Client: The target is a sigma-70 family RNA polymerase sigma factor from Simiduia, possibly just one domain: MKSNQDHAEQLWQQYASGIVRTLASYELDSQLREDLAQEIFCAIAQSVERILAAENPRAYVFRIAHNVAVDHVARQVRDKAETHEPGQLAQLQEQSSDAGSDCPAEQVHKNQQQAALARAVQQLAAPYRQVILLLLEDLSANEIADVLQVSAGAVRVRINRAKTELRSVLQDGRQ

The starting binder is a nanobody, numbered sequentially: QVQLVESGGGLVQPGRSLRLSCAASGYSIRFLIMAWYRQAPGKQRELVASILGNFYTEYADSVKGRFTISRDNGKNTVYLQMNSLKPEDTAVYYCNVKNSDYWGQGTQVTVSS

Predicted complex (target, then binder):
């Protein structure tokens, strides 16, 4: 008979790759992403019985991850507004994003591809960014509605508007 | 590092169909913009179609309504369904991670009577 700790680890093993991929669009600093992933694991571990009892455990797990990530972004914006100096964020990003990586040539190509997509997605308004990230994890409109706690009709409207904005951003990729 | 292998090319008569496949390995294509390009002899390589996820696509004007790009993330594979083929579609077709140096080896499509 498996413990709740065993189930939490199994849930993380199943969903961590998808969760971690979505975190790169919320947070560019690899250490802060690791801290965020750890916070999400803790939230999952506290909710194992509810997740396993849910009609859609996948949607429930992604809802936990979404809520934790949104709270993280809100905290970063508030903290930056209170203590931010111009240029300090750019300086920190350069140091943390490139230092100590694997092969430099492979890291540059990988970062350019991921940064271009992440930059495009980050230009979207939050409701559209949320929907695009969940679509990229191959969630259906009904699953997205469950994650975001809105109607499936509202999700389909957001999908259509998000596609339009994404096309505009990808076509204007210079600036 | 990403490796891309195209397949499904061949010789077909005008008006027929082919389906190209691009199997990716070494990296998940889920978050990448994947593209098909083609190059006819003596011409520049041109974009045919691109896809992000299963929800966002772009097409060259010359292929709109005839070609459909799609993907299967579970198989880490991108497809190009080519209908109503014309002799002008004759080219080597390449799979590519858009805006990158990652290219497949190409697959020949020849459309002739």
């Amino acid at each position: 008979m498996k413990s709740n700790q065993d189930h939490a680890e199994q849930l993380w093993q199943q969903y961590a790759s998808g969760i971690v991929r979505t975190l790169a669009s919320y947070e560019l600093d690899s250490q802060l992403r690791e801290d965020l992933a750890q916070e999400i694991f803790c939230a999952i571990a506290q909710s194992v019985e509810r997740i396993l009892a849910a009609e859609n455990p996948r949607a429930y797990v992604f809802r936990i991850a979404h809520n934790v990530a949104v709270d993280h972004v809100a905290r970063q914006v508030r903290d930056k507004a209170e203590t931010h100096e111009p240029g300090q964020l750019a300086q920190l990003q350069e140091q943390s994003s490139d230092a100590g990586s694997d092969c430099p040539a492979e890291q540059v190509h990988k970062n350019q591809q991921q940064a271009a997509l992440a930059r495009a997605v980050q230009q979207l308004a939050a409701p559209y960014r949320q929907v695009i990230l969940l679509l990229l994890e191959d969630l259906s409109a009904n699953e997205i509605a469950d994650v975001l706690q809105v109607s499936a009709g509202a999700v389909r409207v957001r999908i259509n508007r998000a596609k339009t904005e994404l096309r505009s951003v990808l076509q204007d990729g210079r600036q | 590092q990403v490796q891309l292998v195209e397949s499904g090319g061949g010789l077909v008569q005008p008006g027929r169909s082919l389906r190209l496949s691009c199997a990716a390995s070494g990296y998940s294509i889920r978050f990448l913009i994947m593209a098909w390009y083609r190059q006819a002899p003596g011409k520049q390589r041109e974009l045919v179609a691109s896809i992000l996820g299963n929800f966002y696509t772009e097409y060259a004007d010359s292929v709109k309504g005839r070609f459909t790009i799609s993907r299967d993330n579970g198989k880490n594979t991108v497809y190009l369904q080519m209908n109503s083929l014309k002799p002008e579609d004759t080219a080597v077709y390449y799979c590519n991670v858009k805006n990158s140096d990652y290219w497949g080896q190409g697959t020949q499509v020849t459309v002739s009577s």

Consultant: All structures and effects here come from a predictive model, and real binding may differ.

Client: Briefly, what is the expected effect of the binder swap R30G?

Consultant: It is expected to diminish binding greatly. Arg30, in CDR1, hydrogen-bonds to the backbone of target Leu136, despite lying near the like-charged target Arg21. With glycine, no reliable pose emerges. The lost bond or a floppier loop could be responsible.

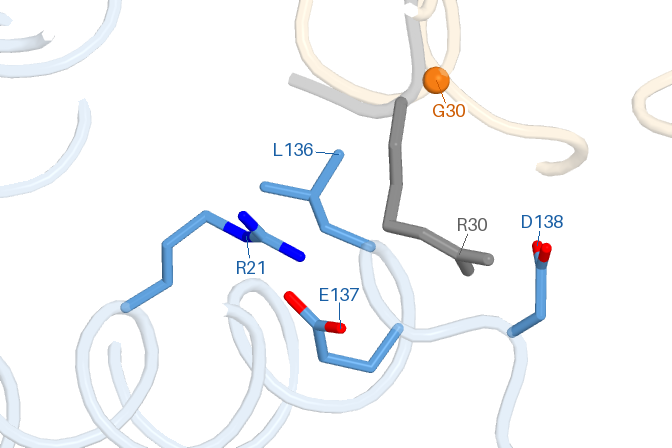
R30G near target Arg21, Leu136, Glu137 and Asp138, with the old side chain gray, the new orange and target residues blue. These views use one predicted model apiece and draw its polar contacts as dashes; the text counts only contacts that most of the models share.

Client: Is F55I a stronger binder, a weaker one, or no change?

Consultant: Far weaker, by prediction. Phe55, in CDR2, rests against target Ile132, Leu135, Leu136 and Lys163. Isoleucine is also hydrophobic, yet leaves the placement uncertain, suggesting this patch needs the broad ring.

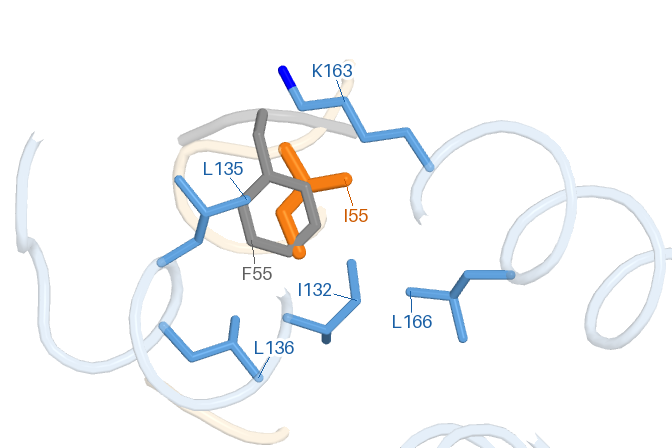
F55I beside target Ile132, Leu135, Leu136, Lys163 and Leu166.

Client: What consequence does Y27N have?

Consultant: Predicted binding is essentially unchanged. Tyr27, in CDR1, leans on target Lys110, while asparagine finds no lasting partner. Binder Thr57 also loses its backbone hydrogen bond to target Arg167. Neither contact seems essential, and the starting sequence remains the working design.

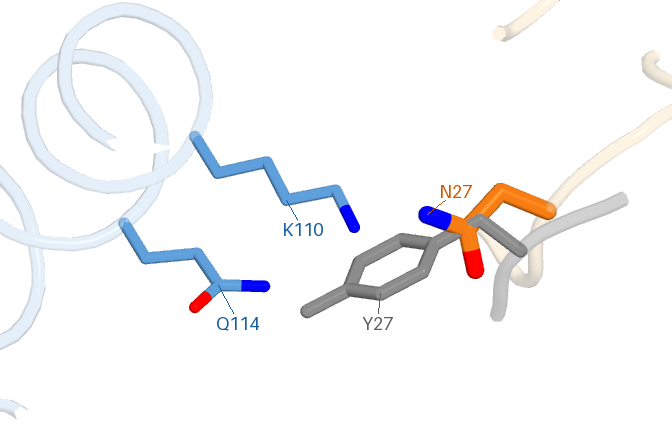
Y27N near target Lys110 and Gln114.

Client: What should I expect from E58Q?

Consultant: A large drop in predicted binding. Glu58, in CDR2, forms a salt bridge with target Arg167 and a hydrogen bond with target Gln171. Glutamine keeps the size without the charge, and no dependable pose results, so the charge probably matters.

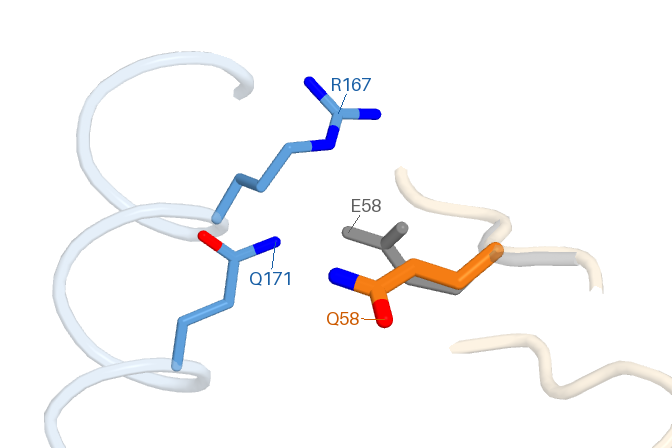
E58Q, overlaid on the earlier pose, near target Arg167 and Gln171.

Client: How would you classify the candidate combining I33K, L52E and Y56A?

Consultant: As a much weaker binder in the model. Binder Ile33 touches target Leu170, binder Leu52 meets target Leu117 and Leu136, and binder Tyr56 covers target Leu166, Arg167 and Leu170. Afterwards, no convincing pose remains. Adding charges and removing bulk plausibly suits these leucines poorly, but no single swap can be blamed.

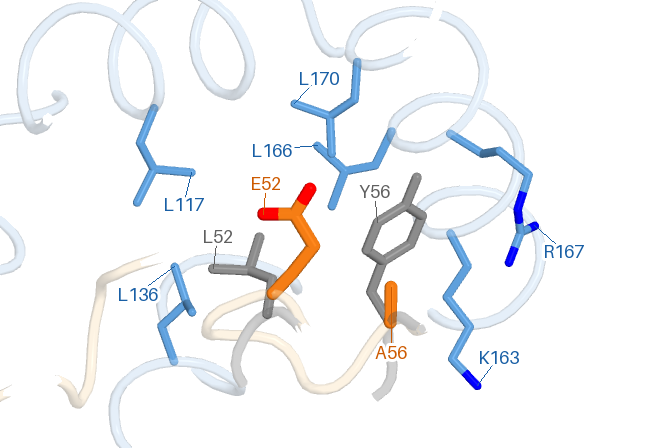
Y56A and L52E, overlaid on the earlier pose, near target Leu117, Leu136, Leu166, Arg167 and Leu170.

Client: What does Y56L do?

Consultant: Predicted binding becomes stronger, making this the working design. Leucine keeps tyrosine's contacts with target Leu166 and Arg167 and trades Leu170 for Lys163, perhaps fitting better against those long side chains. Binder Asn73 gains a hydrogen bond to target Asp138, while binder Phe31 and Ile33 let go of target Glu137 and Leu170, respectively.

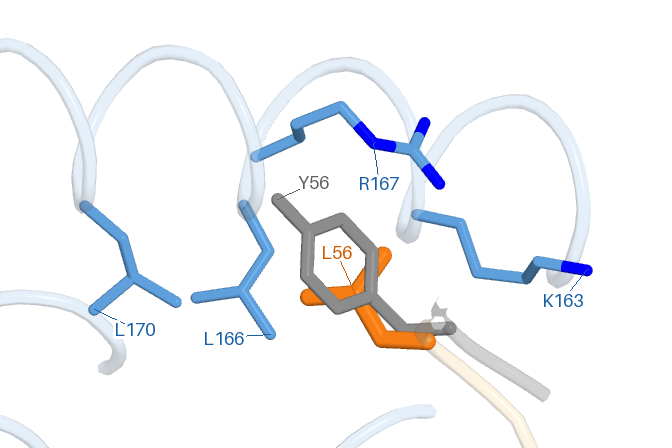
Y56L beside target Lys163, Leu166, Arg167 and Leu170.

Client: What is the likely effect of Y102L?

Consultant: Practically none is expected, so it is not kept. Tyr102, in CDR3, now lies against target Glu106, whereas leucine makes no consistent contact. Binder Ile33 regains target Leu170, and binder Arg30 loses its bond to target Leu136. The ring appears dispensable.

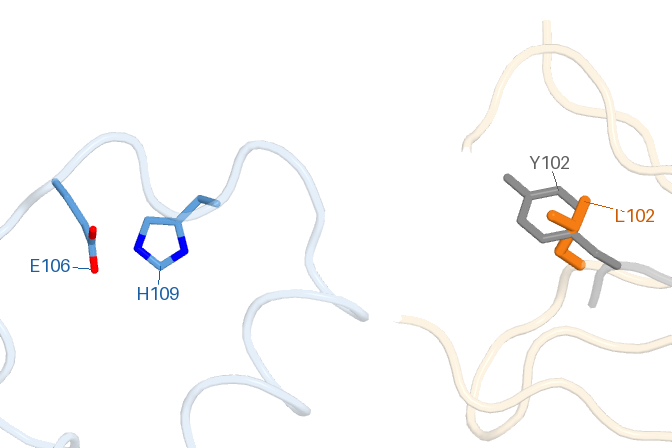
Y102L near target Glu106 and His109.

Client: Stronger, weaker or no change for I33T?

Consultant: No real change is predicted, and isoleucine stays. Ile33, in CDR1, only grazes target Leu170. Threonine hydrogen-bonds to target Gln113, as does binder Lys98's backbone. Those gains may be offset as binder Glu58 loses its salt bridge to target Arg167 and binder Leu52 leaves target Leu136.

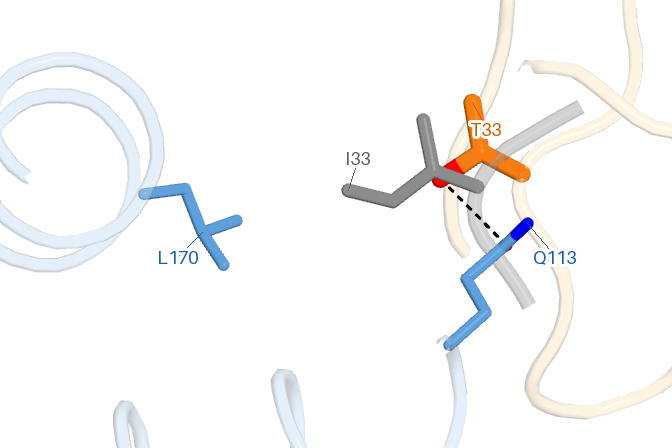
I33T near target Gln113 and Leu170.

Client: What follows from F55E?

Consultant: Computed binding becomes far weaker. The ring's packing against target Ile132, Leu135, Leu136 and Lys163 gives way to no trustworthy pose. Burying a carboxylate among those hydrophobic residues is probably costly, even with a lysine nearby.

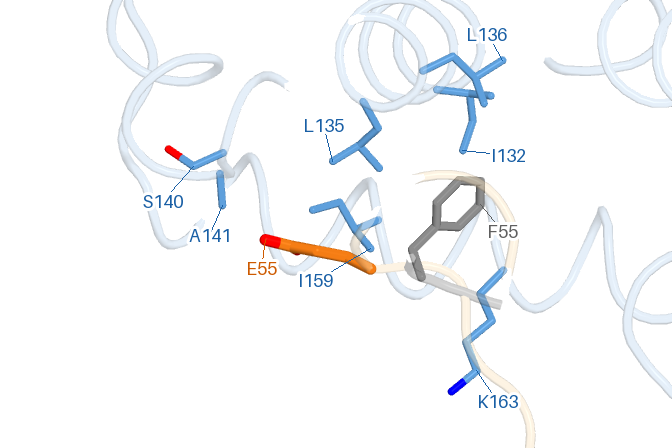
F55E among target Ile132, Leu135, Leu136, Ile159 and Lys163.

Client: What do you expect from Y27F?

Consultant: About the same predicted binding, so tyrosine stays. Phenylalanine loses the contact with target Lys110, while binder Leu32 picks up target Gln113 and binder Ile33 reaches target Leu170. Like asparagine earlier, it suggests this position is tolerant.

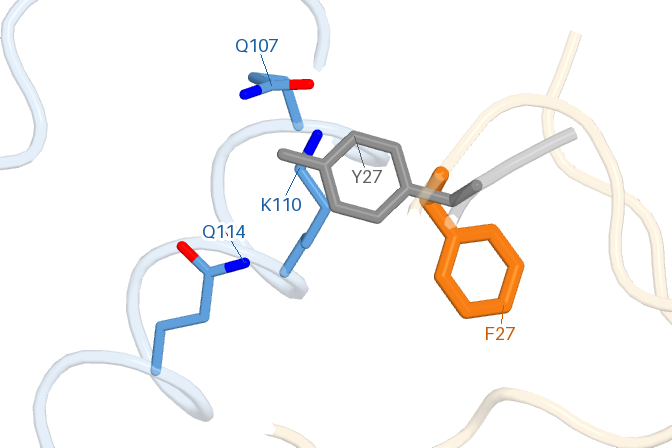
Y27F near target Gln107, Lys110 and Gln114.

Client: Which category does F55T fall into?

Consultant: Weaker binder, as modelled. The nanobody adopts another pose, with threonine merely brushing target Gln38, away from the patch around target Leu135. Like isoleucine and glutamate, it apparently cannot replace the ring as an anchor.

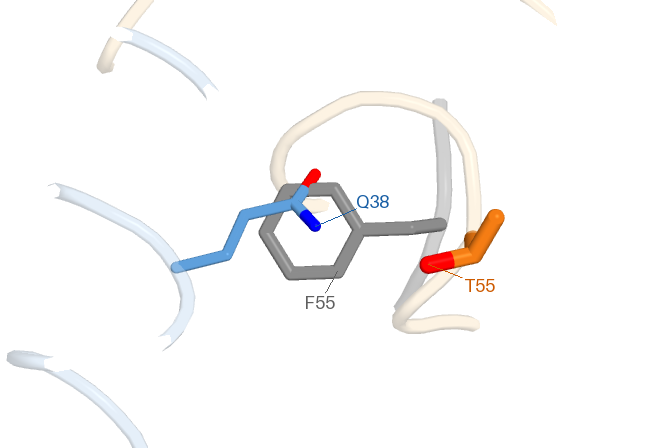
F55T near target Gln38, with the old binder overlaid on the new pose.

Client: How does F31N affect binding?

Consultant: Predicted binding strengthens, and this becomes the working design, retaining Y56L. Phe31, in CDR1, touches target Leu136, while asparagine settles against target Leu117. Binder Ile33 recovers target Leu170, but binder Arg30 and Asn73 lose their hydrogen bonds to target Leu136 and Asp138. These contacts do not readily explain the gain.

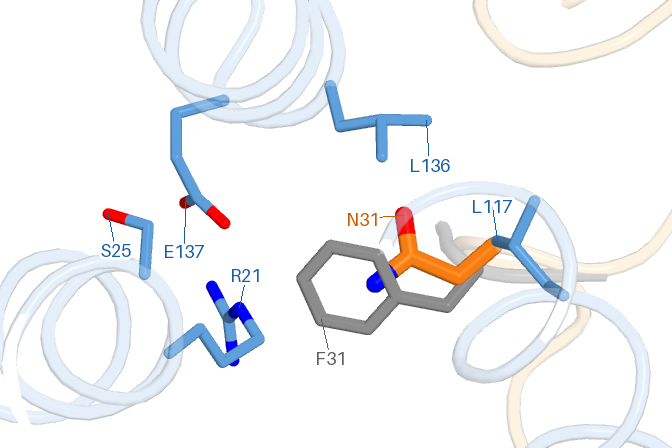
F31N near target Arg21, Leu117, Leu136 and Glu137.

Client: What is the expected effect of N31D, V97P and S100E together?

Consultant: Binding is expected to diminish sharply. Binder Asn31's packing against target Leu117 fades to a faint touch with aspartate. In CDR3, proline skims target Gln113 as valine does, while glutamate loses serine's slight contact there. Binder Arg30 gains a salt bridge to target Glu137. Charge beside a leucine or a proline-constrained loop might hurt, but the causes are inseparable.

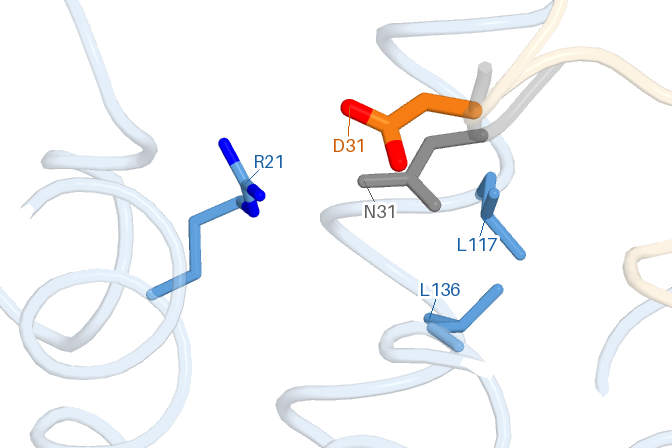
N31D near target Arg21, Leu117 and Leu136.

Client: Where do you place the candidate with R30L, E58N and N99Q?

Consultant: Among the far weaker binders, by prediction. Leu30 gives up arginine's salt bridge, currently with target Asp138. Asn58 touches target Leu170 instead of pairing with target Arg167. Gln99, in CDR3, loses asparagine's hydrogen bond to the backbone of target Gln175. The pose shifts, and binder Phe55 leaves target Lys163. Losing both salt bridges is a plausible cause, though no swap is isolated.

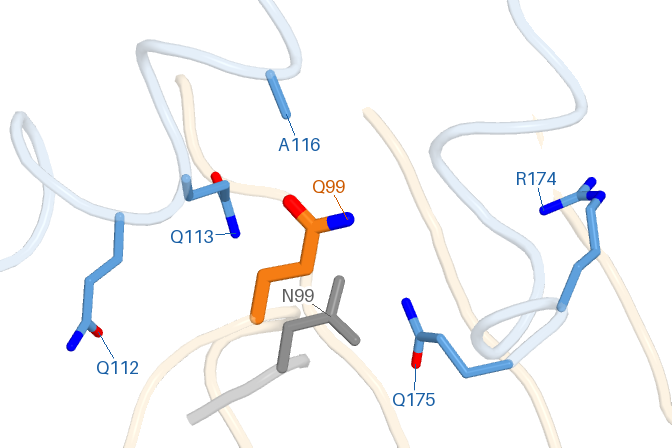
N99Q near target Gln112, Gln113, Arg174 and Gln175.

Client: What consequence do G26S, E58D and N99G have together?

Consultant: Modelled binding becomes stronger, and all three are kept. Asp58 preserves the salt bridge to target Arg167. Ser26 brushes target Ser101, where glycine has no stable partner, and Gly99 exchanges the bond to target Gln175 for a light touch on target His109. The pose shifts: binder Leu32 meets target Lys110, and binder Ile33 leaves target Leu170 to pack against and hydrogen-bond with target Gln113. That repositioning may help, but the credit belongs to the combination.

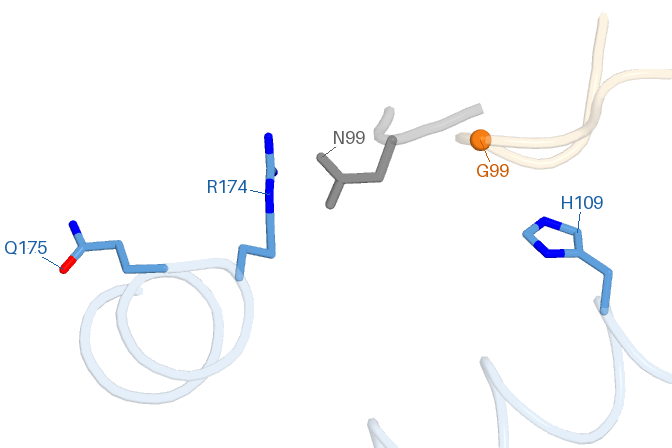
N99G near target His109, Arg174 and Gln175.

Client: Which design is best overall?

Consultant: The one carrying G26S, F31N, Y56L, E58D and N99G. It is predicted to bind far better than the start, with moderate confidence in its interface: QVQLVESGGGLVQPGRSLRLSCAASSYSIRNLIMAWYRQAPGKQRELVASILGNFLTDYADSVKGRFTISRDNGKNTVYLQMNSLKPEDTAVYYCNVKGSDYWGQGTQVTVSS

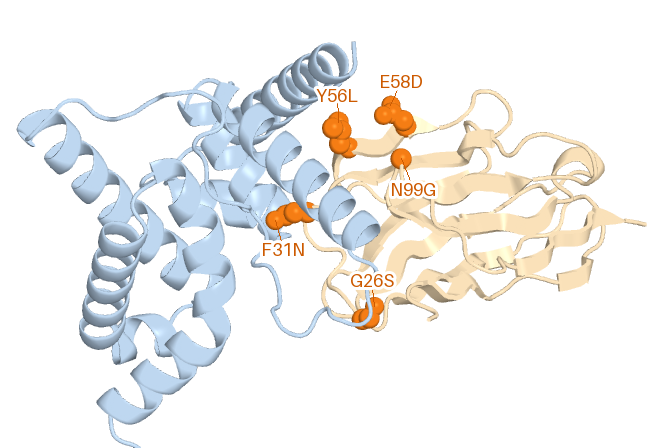
The final complex, with the target pale blue, the binder pale orange and side chains differing from the start as orange spheres.

Client: What does this target want from a binder?

Consultant: The predictions favor a hydrophobic anchor in CDR2: Phe55 against target Ile132, Leu135, Leu136, Lys163 and Leu166, flanked by leucines at binder positions 52 and 56. They also favor an acidic residue at binder position 58 facing target Arg167, and arginine at binder position 30 near target Glu137 and Asp138. Asparagine outperforms phenylalanine at binder position 31.

In the final model, binder Leu32, Ile33 and CDR3 also line the target helix from Glu106 to Gln114, though binder positions 27, 33 and 102 tolerate the single swaps tried. The predictions argue against shrinking or charging Phe55, neutralizing position 58 or removing Arg30's side chain. More tentatively, since the evidence comes from combined swaps, they discourage charged residues against the target's leucines.